# Tuning a minibinder against a bacterial DUF3284 protein

The target, a bacterial DUF3284 domain-containing protein: MNKETFSFELVDRDKPEIVIKNSLRQIDEATRGYVKGNIEKYDGKIRSYKKNFGLVIPTLQQEVTVDIQKDLGEQNNEDYKYEVFLTVKGLEHYKYRMMFVNHGTLSYPVTIVMNDSLAVEYSGGQMKDIFWIESMKALEELMSRVINSNTMESLIQKLINESLRQEIKN

The starting minibinder, 67 residues long: MRFINQLNDKIYLYIKEEEIEEGKKLIEIMKKEGFVFASEADFDEDTDELYIQIFDDPIDALKYVNQ

Computed backbone of the complex, before any changes:
Amino acid sequence: MNKETFSFELVDRDKPEIVIKNSLRQIDEATRGYVKGNIEKYDGKIRSYKKNFGLVIPTLQQEVTVDIQKDLGEQNNEDYKYEVFLTVKGLEHYKYRMMFVNHGTLSYPVTIVMNDSLAVEYSGGQMKDIFWIESMKALEELMSRVINSNTMESLIQKLINESLRQEIKN
Amino acid sequence: MRFINQLNDKIYLYIKEEEIEEGKKLIEIMKKEGFVFASEADFDEDTDELYIQIFDDPIDALKYVNQ
Repeated sequence: MNKETFSFELVDRDKPEIVIKNSLRQIDEATRGYVKGNIEKYDGKIRSYKKNFGLVIPTLQQEVTVDIQKDLGEQNNEDYKYEVFLTVKGLEHYKYRMMFVNHGTLSYPVTIVMNDSLAVEYSGGQMKDIFWIESMKALEELMSRVINSNTMESLIQKLINESLRQEIKN
Repeated sequence: MRFINQLNDKIYLYIKEEEIEEGKKLIEIMKKEGFVFASEADFDEDTDELYIQIFDDPIDALKYVNQ
């Protein structure tokens, strides 16, 4: 190693959960608090619900549960797992799950397991729901594209409308 | 109990272990109102919850959870 091997400029300053939390504020602000984006620690197993055999034989379509910590490589006991989801004013028992987030002690890379409809739009039509995000900048881009996606905007508008219906009934 | 739009965009009713009897009653009420449920529930070993798929819009079903 020589003197020019390393950089001393801080990159990836913010932890993934902070980046995501900051991005989610857009939803609360844009919807006047009717729809909130949430990130919370997740104690369960992170799962992919993507079908593996449905492309050729529809009657064999099955959801495959993938344990990210076992199936994608072991990580240390300090792995950080989060659930990202929408909640709606007046719909207290409803949760729209956007994604799971997993990262190690070094914060990056981040593994994202994304909702199917969001993933199709984010990937440009690919048949994948698991993404490896290597930097803070890439994570910010992912969150911006998902939050501002056509799928997300259409969903949020429907949720706002239902929240307003509940207010009228009360 | 809660309704979750899961990552596969399917909607499930999640029932905690202590809510099983209440959850069964809710499912029967909703079936009588015309909601369609999967024939079998599954069990989540990590959270000790039963979950059963609902083939209808969960928003219409939310009034039954608040009763």

The site centred on an exposed strand of the target. The binder's first strand paired with it through backbone hydrogen bonds to target H93, K95 and R97, and the following loop placed binder L7 among target Y49, R97, F100, V113 and N115. The binder's second helix rested against target L91, H93, Y94 and E162.

All structures and shifts in binding described here came from computation, not experiment. Each candidate was made from the parent sequence, meaning the best binder up to that point.

## 1. Positions 4 and 62

The first candidate, I to Y at position 4 with L to I at position 62, was predicted to bind far worse. Binder I4 had lain against target K95 and R97, and binder L62 against target L91, H93 and Y94. A bulky ring on the strand or a beta-branched residue in the helix may have fitted poorly, but no reliable bound structure emerged to check.

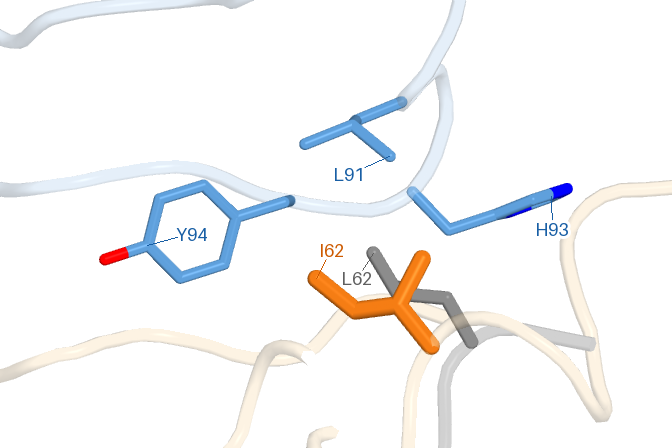
L to I at position 62 near target L91, H93 and Y94, with the old side chain gray, the new one orange and target residues blue. Dashes in these pictures mark polar contacts in a single prediction; the discussion ignores those that don't recur across predictions.

## 2. Positions 6 and 9

Changing Q to Y at position 6 and D to E at position 9 made predicted binding much worse, and the binder could not be placed with confidence. Binder Q6 had hydrogen-bonded to target Y49 and R97, and binder D9 to target N115 and S117. Such bonds depend on reach and angle, which either larger replacement could have upset.

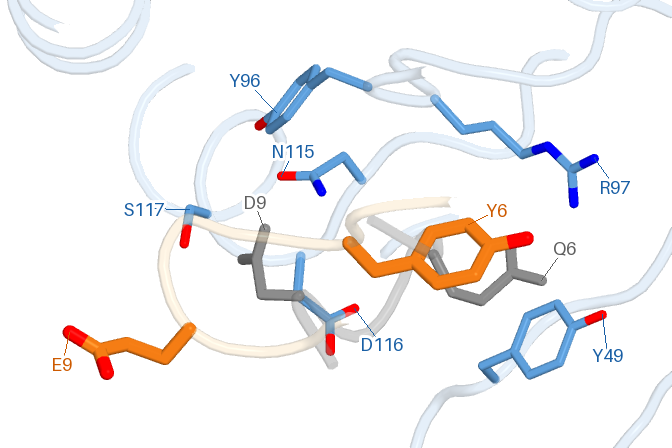
Q to Y at position 6 and D to E at position 9, laid onto the parent's pose near target Y49, R97, N115 and S117.

## 3. Positions 3, 6 and 44

This candidate combined F to M at position 3, Q to I at position 6 and D to H at position 44, and was predicted to bind far worse. Binder F3 had paired with the target through its backbone, while binder D44 only grazed target R47. Isoleucine could not supply glutamine's side-chain hydrogen bonds, one possible reason that no convincing complex formed.

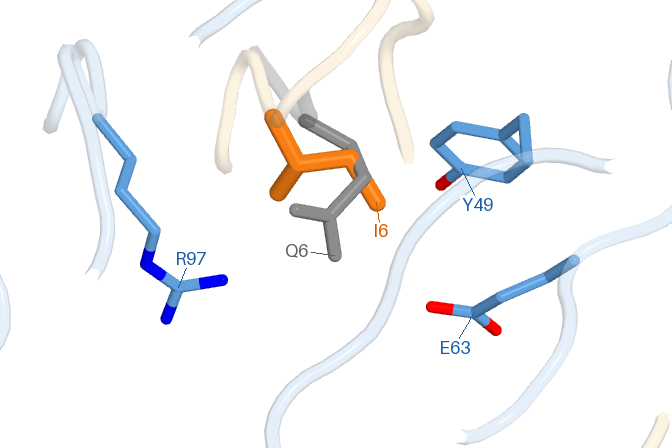
Q to I at position 6, with target Y49, E63 and R97.

## 4. Positions 6, 7 and 8

Much worse binding was predicted for Q to I at position 6, L to H at position 7 and N to E at position 8. The binding mode became uncertain. Polar histidine probably suited target F100 and V113 less well than leucine, and glutamate may have repelled target E63, the hydrogen-bond partner of binder N8.

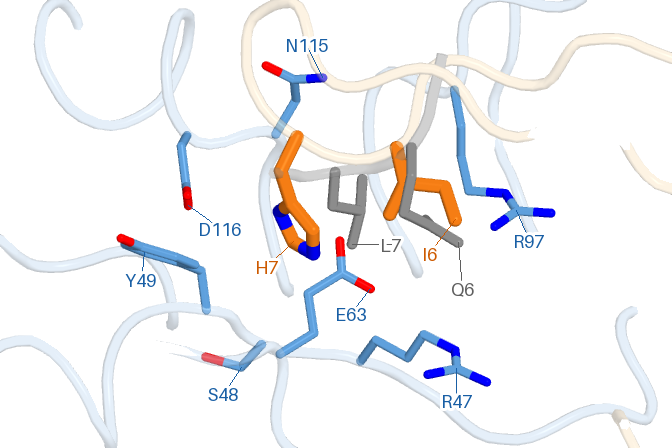
L to H at position 7 and Q to I at position 6, near target Y49, E63, R97 and N115.

## 5. Positions 2 and 59

With R to Y at position 2 and I to N at position 59, the candidate was predicted to bind far worse. Binder R2 had touched target H93, and binder I59 had leaned on target E162. Removing a positive charge beside target K95 might have been expected to help, and without a trustworthy structure the loss remained unexplained.

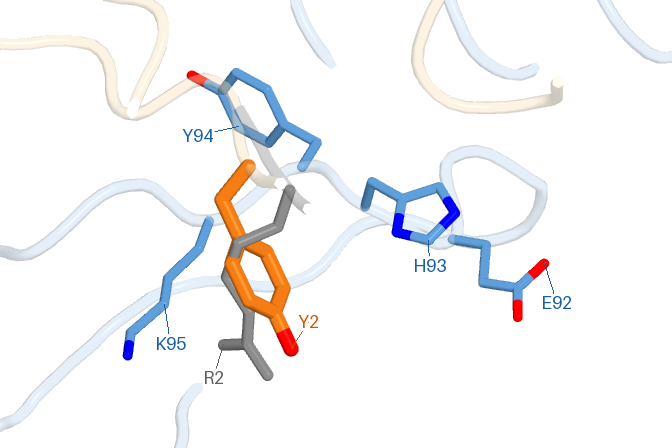
R to Y at position 2, beside target E92, H93, Y94 and K95.

## 6. Positions 5, 6 and 66

The candidate carrying N to T at position 5, Q to D at position 6 and N to E at position 66 was predicted to bind better, and became the parent sequence.

Binder T5 kept the backbone pairing and the contact with target Y96, adding packing and a hydrogen bond to target Y94. Threonine also generally favors strands. Where neutral glutamine had offered hydrogen bonds, binder D6 formed salt bridges with target R47 and R97 while still bonding to target Y49. Position 66 stayed peripheral.

Elsewhere, binder Y14 gained a hydrogen bond to target R47, and binder D46 lost one to the backbone of target K45. The strand changes offered the likeliest explanation, though neither was tested alone.

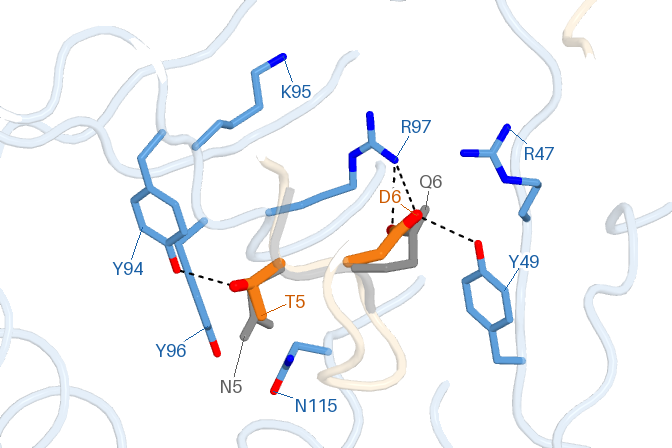
N to T at position 5 and Q to D at position 6, with target R47, Y49, Y94, Y96 and R97.

## 7. Positions 2, 6 and 10

Together, R to E at position 2, D to Y at position 6 and K to G at position 10 gave far worse predicted binding and no dependable placement. Tyrosine could not replace the salt bridges to target R47 and R97. Binder K10 had only brushed target Q61, but glycine may have loosened the binder's second strand. Any benefit from an acid near target K95 was hidden.

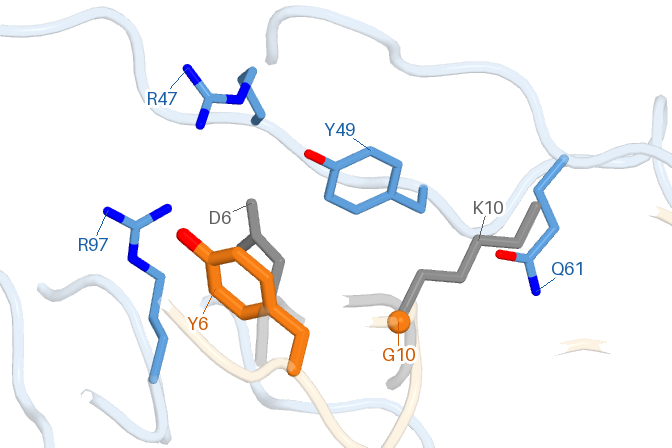
D to Y at position 6 and K to G at position 10, overlaid on the parent's pose with target R47, Y49, Q61 and R97.

## 8. Positions 4, 46 and 62

Next came I to W at position 4, D to N at position 46 and L to E at position 62, a combination predicted to bind much worse. No clear complex emerged. Tryptophan may have crowded target K95 and R97, while glutamate put a charge where leucine had met target L91, H93 and Y94. The effect of replacing binder D46, beside target G44 and K45, could not be separated out.

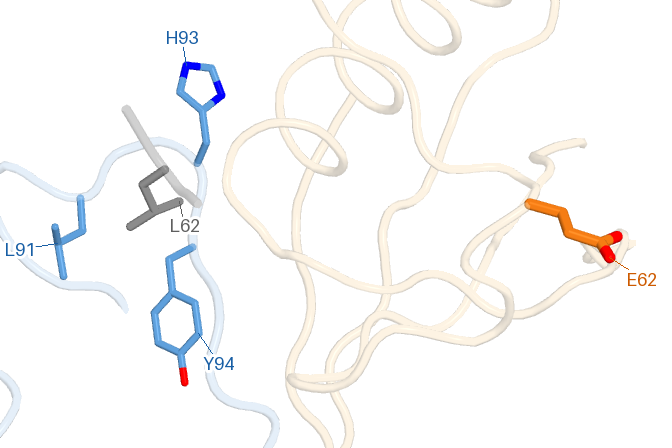
L to E at position 62, laid onto the parent's pose beside target L91, H93 and Y94.

## 9. Positions 7, 12 and 51

Predicted binding was far worse after L to P at position 7, Y to F at position 12 and Y to W at position 51, leaving the binder's placement unresolved. Binder L7 had made backbone hydrogen bonds with target N115 and D116, which proline, rigid and lacking an amide hydrogen, could have disrupted. Binder Y51 also gave up the hydroxyl that had bonded to target E63, whereas binder Y12 had hardly reached target Y49.

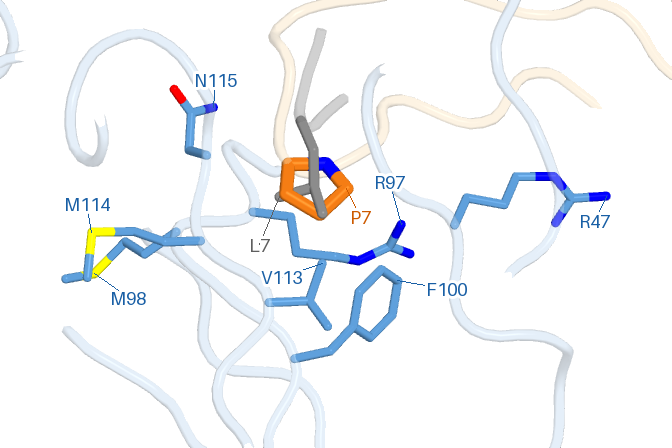
L to P at position 7, among target R97, F100, V113 and N115.

## 10. Positions 3, 4 and 12

A candidate with F to L at position 3, I to E at position 4 and Y to I at position 12 was predicted to bind much worse. Glutamate beside target K95 and R97 looked complementary, so the old contacts did not explain this, and the new ones were unreliable. Losing two aromatic residues might have disturbed the binder's own sheet.

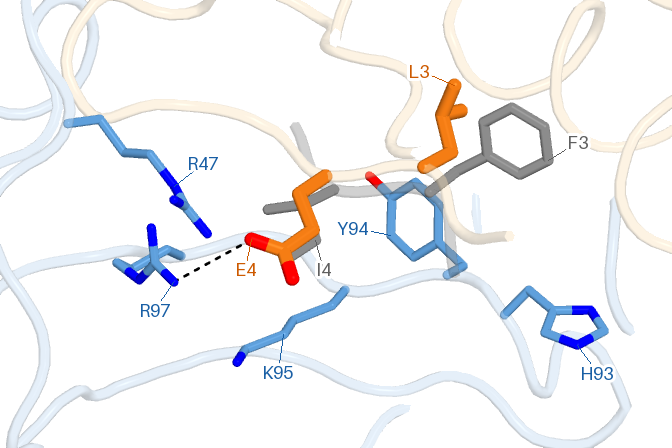
F to L at position 3 and I to E at position 4, along target H93, Y94, K95 and R97.

## 11. Positions 6 and 14

Changing D to E at position 6 and Y to W at position 14 left predicted binding about the same, so the parent sequence stayed. Binder E6 kept the salt bridge to target R97 but not to R47, and binder W14 lacked tyrosine's hydrogen bond to that same R47. New bonds, from binder Y51 to target R47 and from binder D44 to the backbone of target K45, may have compensated.

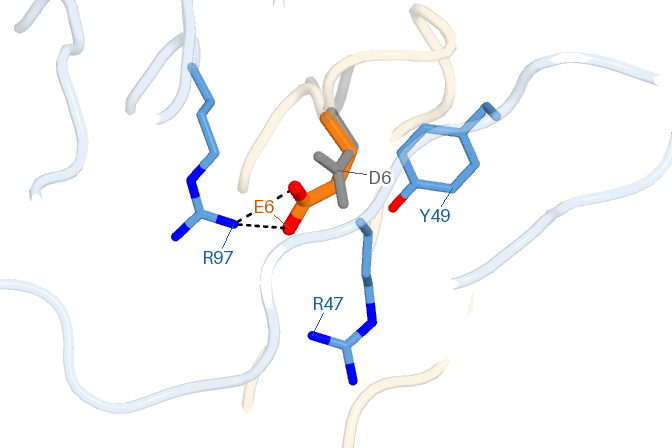
D to E at position 6, with target R47, Y49 and R97.

## 12. Positions 1 and 44

The pairing of M to R at position 1 with D to E at position 44 was predicted to bind far worse, with no well-defined complex. Binder M1 had bonded to target H93 through its backbone, and in this parent sequence binder D44 formed a salt bridge with target R47. The longer acid may have misaligned that bridge, or arginine may have been unwelcome along an already basic target strand.

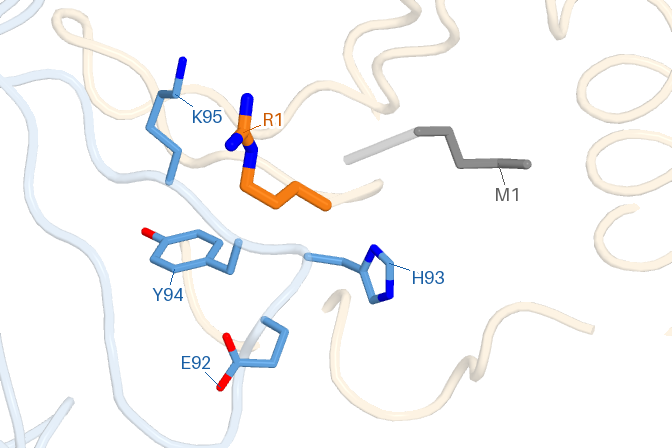
M to R at position 1, superposed on the parent's pose near target E92, H93 and K95.

## 13. Positions 4 and 46

Better binding was predicted for I to Q at position 4 with D to S at position 46, and both changes were carried forward. Binder Q4 still lay against target K95 but no longer against R97. Binder S46 stayed on target G44 and K45 and restored the hydrogen bond to the K45 backbone, suggesting that a small hydroxyl side chain suited this loop. Some contacts were lost, including the bond from binder D6 to target Y49, and neither change could take sole credit.

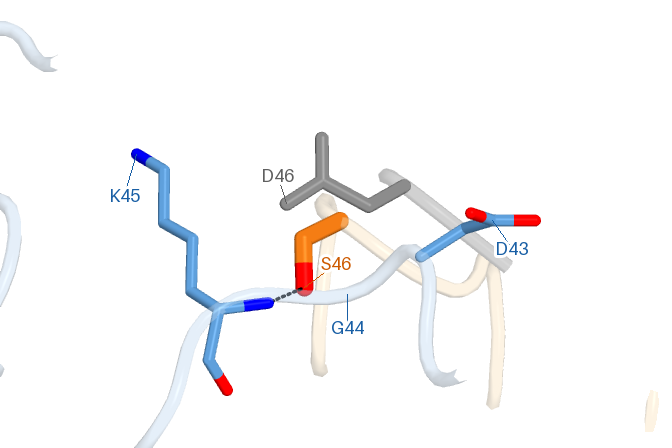
D to S at position 46, beside target D43, G44 and K45.

## 14. Positions 5 and 7

Reverting T to N at position 5 while changing L to A at position 7 made predicted binding much worse and the bound arrangement uncertain. Binder T5 had hydrogen-bonded to target Y94. Since asparagine had been compatible with the starting complex, the stronger suspect was alanine, probably too short to reach target F100 and V113.

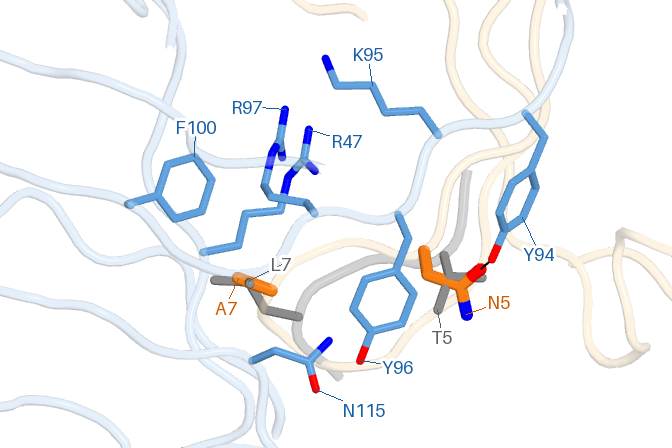
L to A at position 7 and T to N at position 5, with target Y94, Y96, R97, F100 and N115.

## 15. Positions 61 and 67

With A to V at position 61 and Q to R at position 67, the candidate was predicted to bind better and took over as the parent sequence. Position 61 made no consistent target contact before or after, and position 67 merely traded a glancing contact with target H93 for others with target Q166 and K169.

The second helix seemed to shift, as binder L62 and V65 left target H93. Meanwhile binder T5 regained packing on target Y94, and binder L7 its backbone bond to target N115. Valine may have altered the binder's internal packing, but direct contacts did not explain the gain.

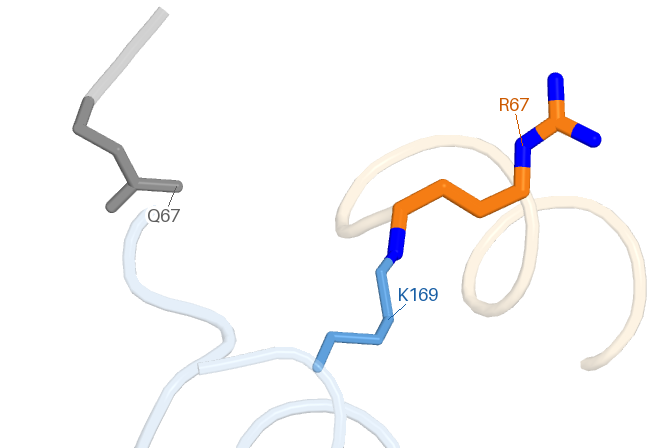
Q to R at position 67 near target K169, with the old binder laid onto the new pose.

## 16. Positions 4 and 67

Changing Q to Y at position 4 and R back to Q at position 67 produced far worse predicted binding. Locally, binder Y4 looked attractive, lying against target K95 and R97 and hydrogen-bonding to the former, while binder Q67 had no lasting contact. However, binder D9 and S46 lost their bonds to the backbones of target S117 and K45, respectively. The ring may have gained its contacts at the expense of the wider fit, though the reversion could also have mattered.

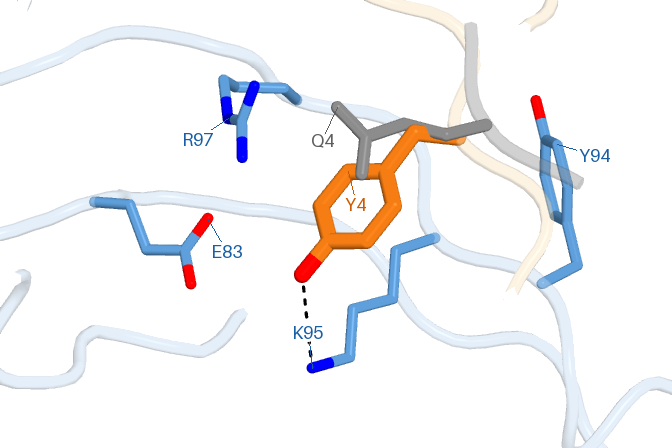
Q to Y at position 4, with target E83, Y94, K95 and R97.

## 17. Positions 12, 44 and 46

The combination of Y to Q at position 12, D to E at position 44 and S to D at position 46 was predicted to bind far worse. Binder E44 lost the salt bridge to target R47 despite keeping its charge. Binder D46 lost serine's bond to target K45 and only skimmed target D43 and G44, perhaps reflecting repulsion between the acids. Position 12 lost its faint contact with target Y49, and binder T5 parted from target Y94.

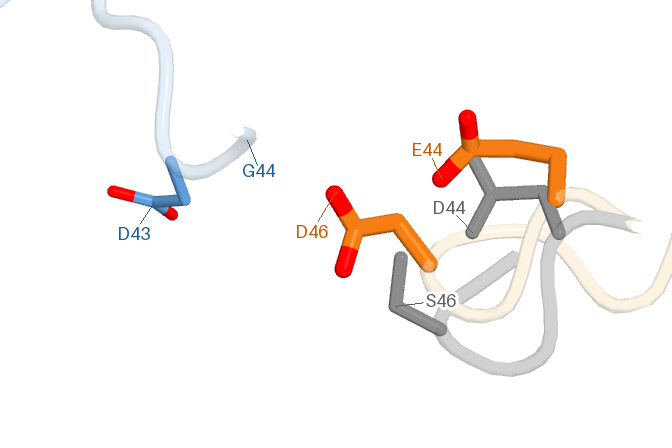
S to D at position 46 and D to E at position 44 near target D43 and G44, with the old binder laid onto the new pose.

## What the predictions favor

The best design was candidate 15: MRFQTDLNDKIYLYIKEEEIEEGKKLIEIMKKEGFVFASEADFDESTDELYIQIFDDPIDVLKYVER

It carried Q4, T5, D6, S46, V61, E66 and R67, and was predicted to bind far better than the start, with a confidently modelled interface.

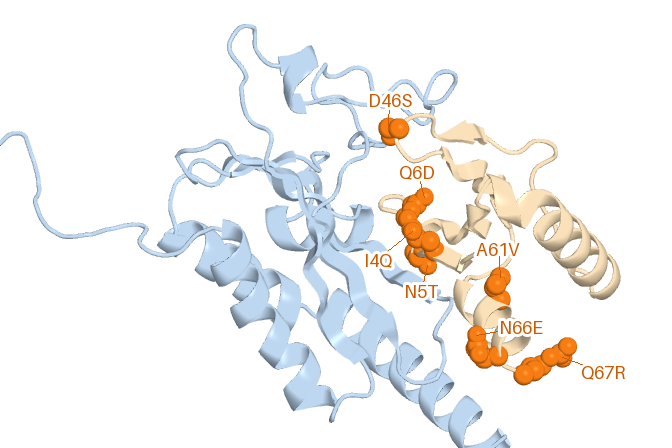
The final complex, with the target pale blue, the binder pale orange and side chains that differ from the start as orange spheres.

The predictions favored a binder strand paired with target H93 to R97. Along it, they preferred glutamine at position 4, threonine at position 5 against target Y94 and Y96, and an acid at position 6, where aspartate reached both target R47 and R97. Leucine at position 7 appeared to be the hydrophobic anchor against target F100 and V113.

Around that core, the favored designs kept aspartate at position 9 for target N115 and S117, aspartate at position 44 for target R47, and tyrosine at position 51 for target E63. The best also had serine at position 46 for the backbone of target K45, and hydrophobic I59 and L62 on the binder's helix.

The predictions argued against aromatics at position 4, tyrosine or isoleucine at position 6, replacing binder L7 or L62, and lengthening binder D9 or D44. Because every candidate combined changes, these preferences were inferred from combinations, and each would need testing alone.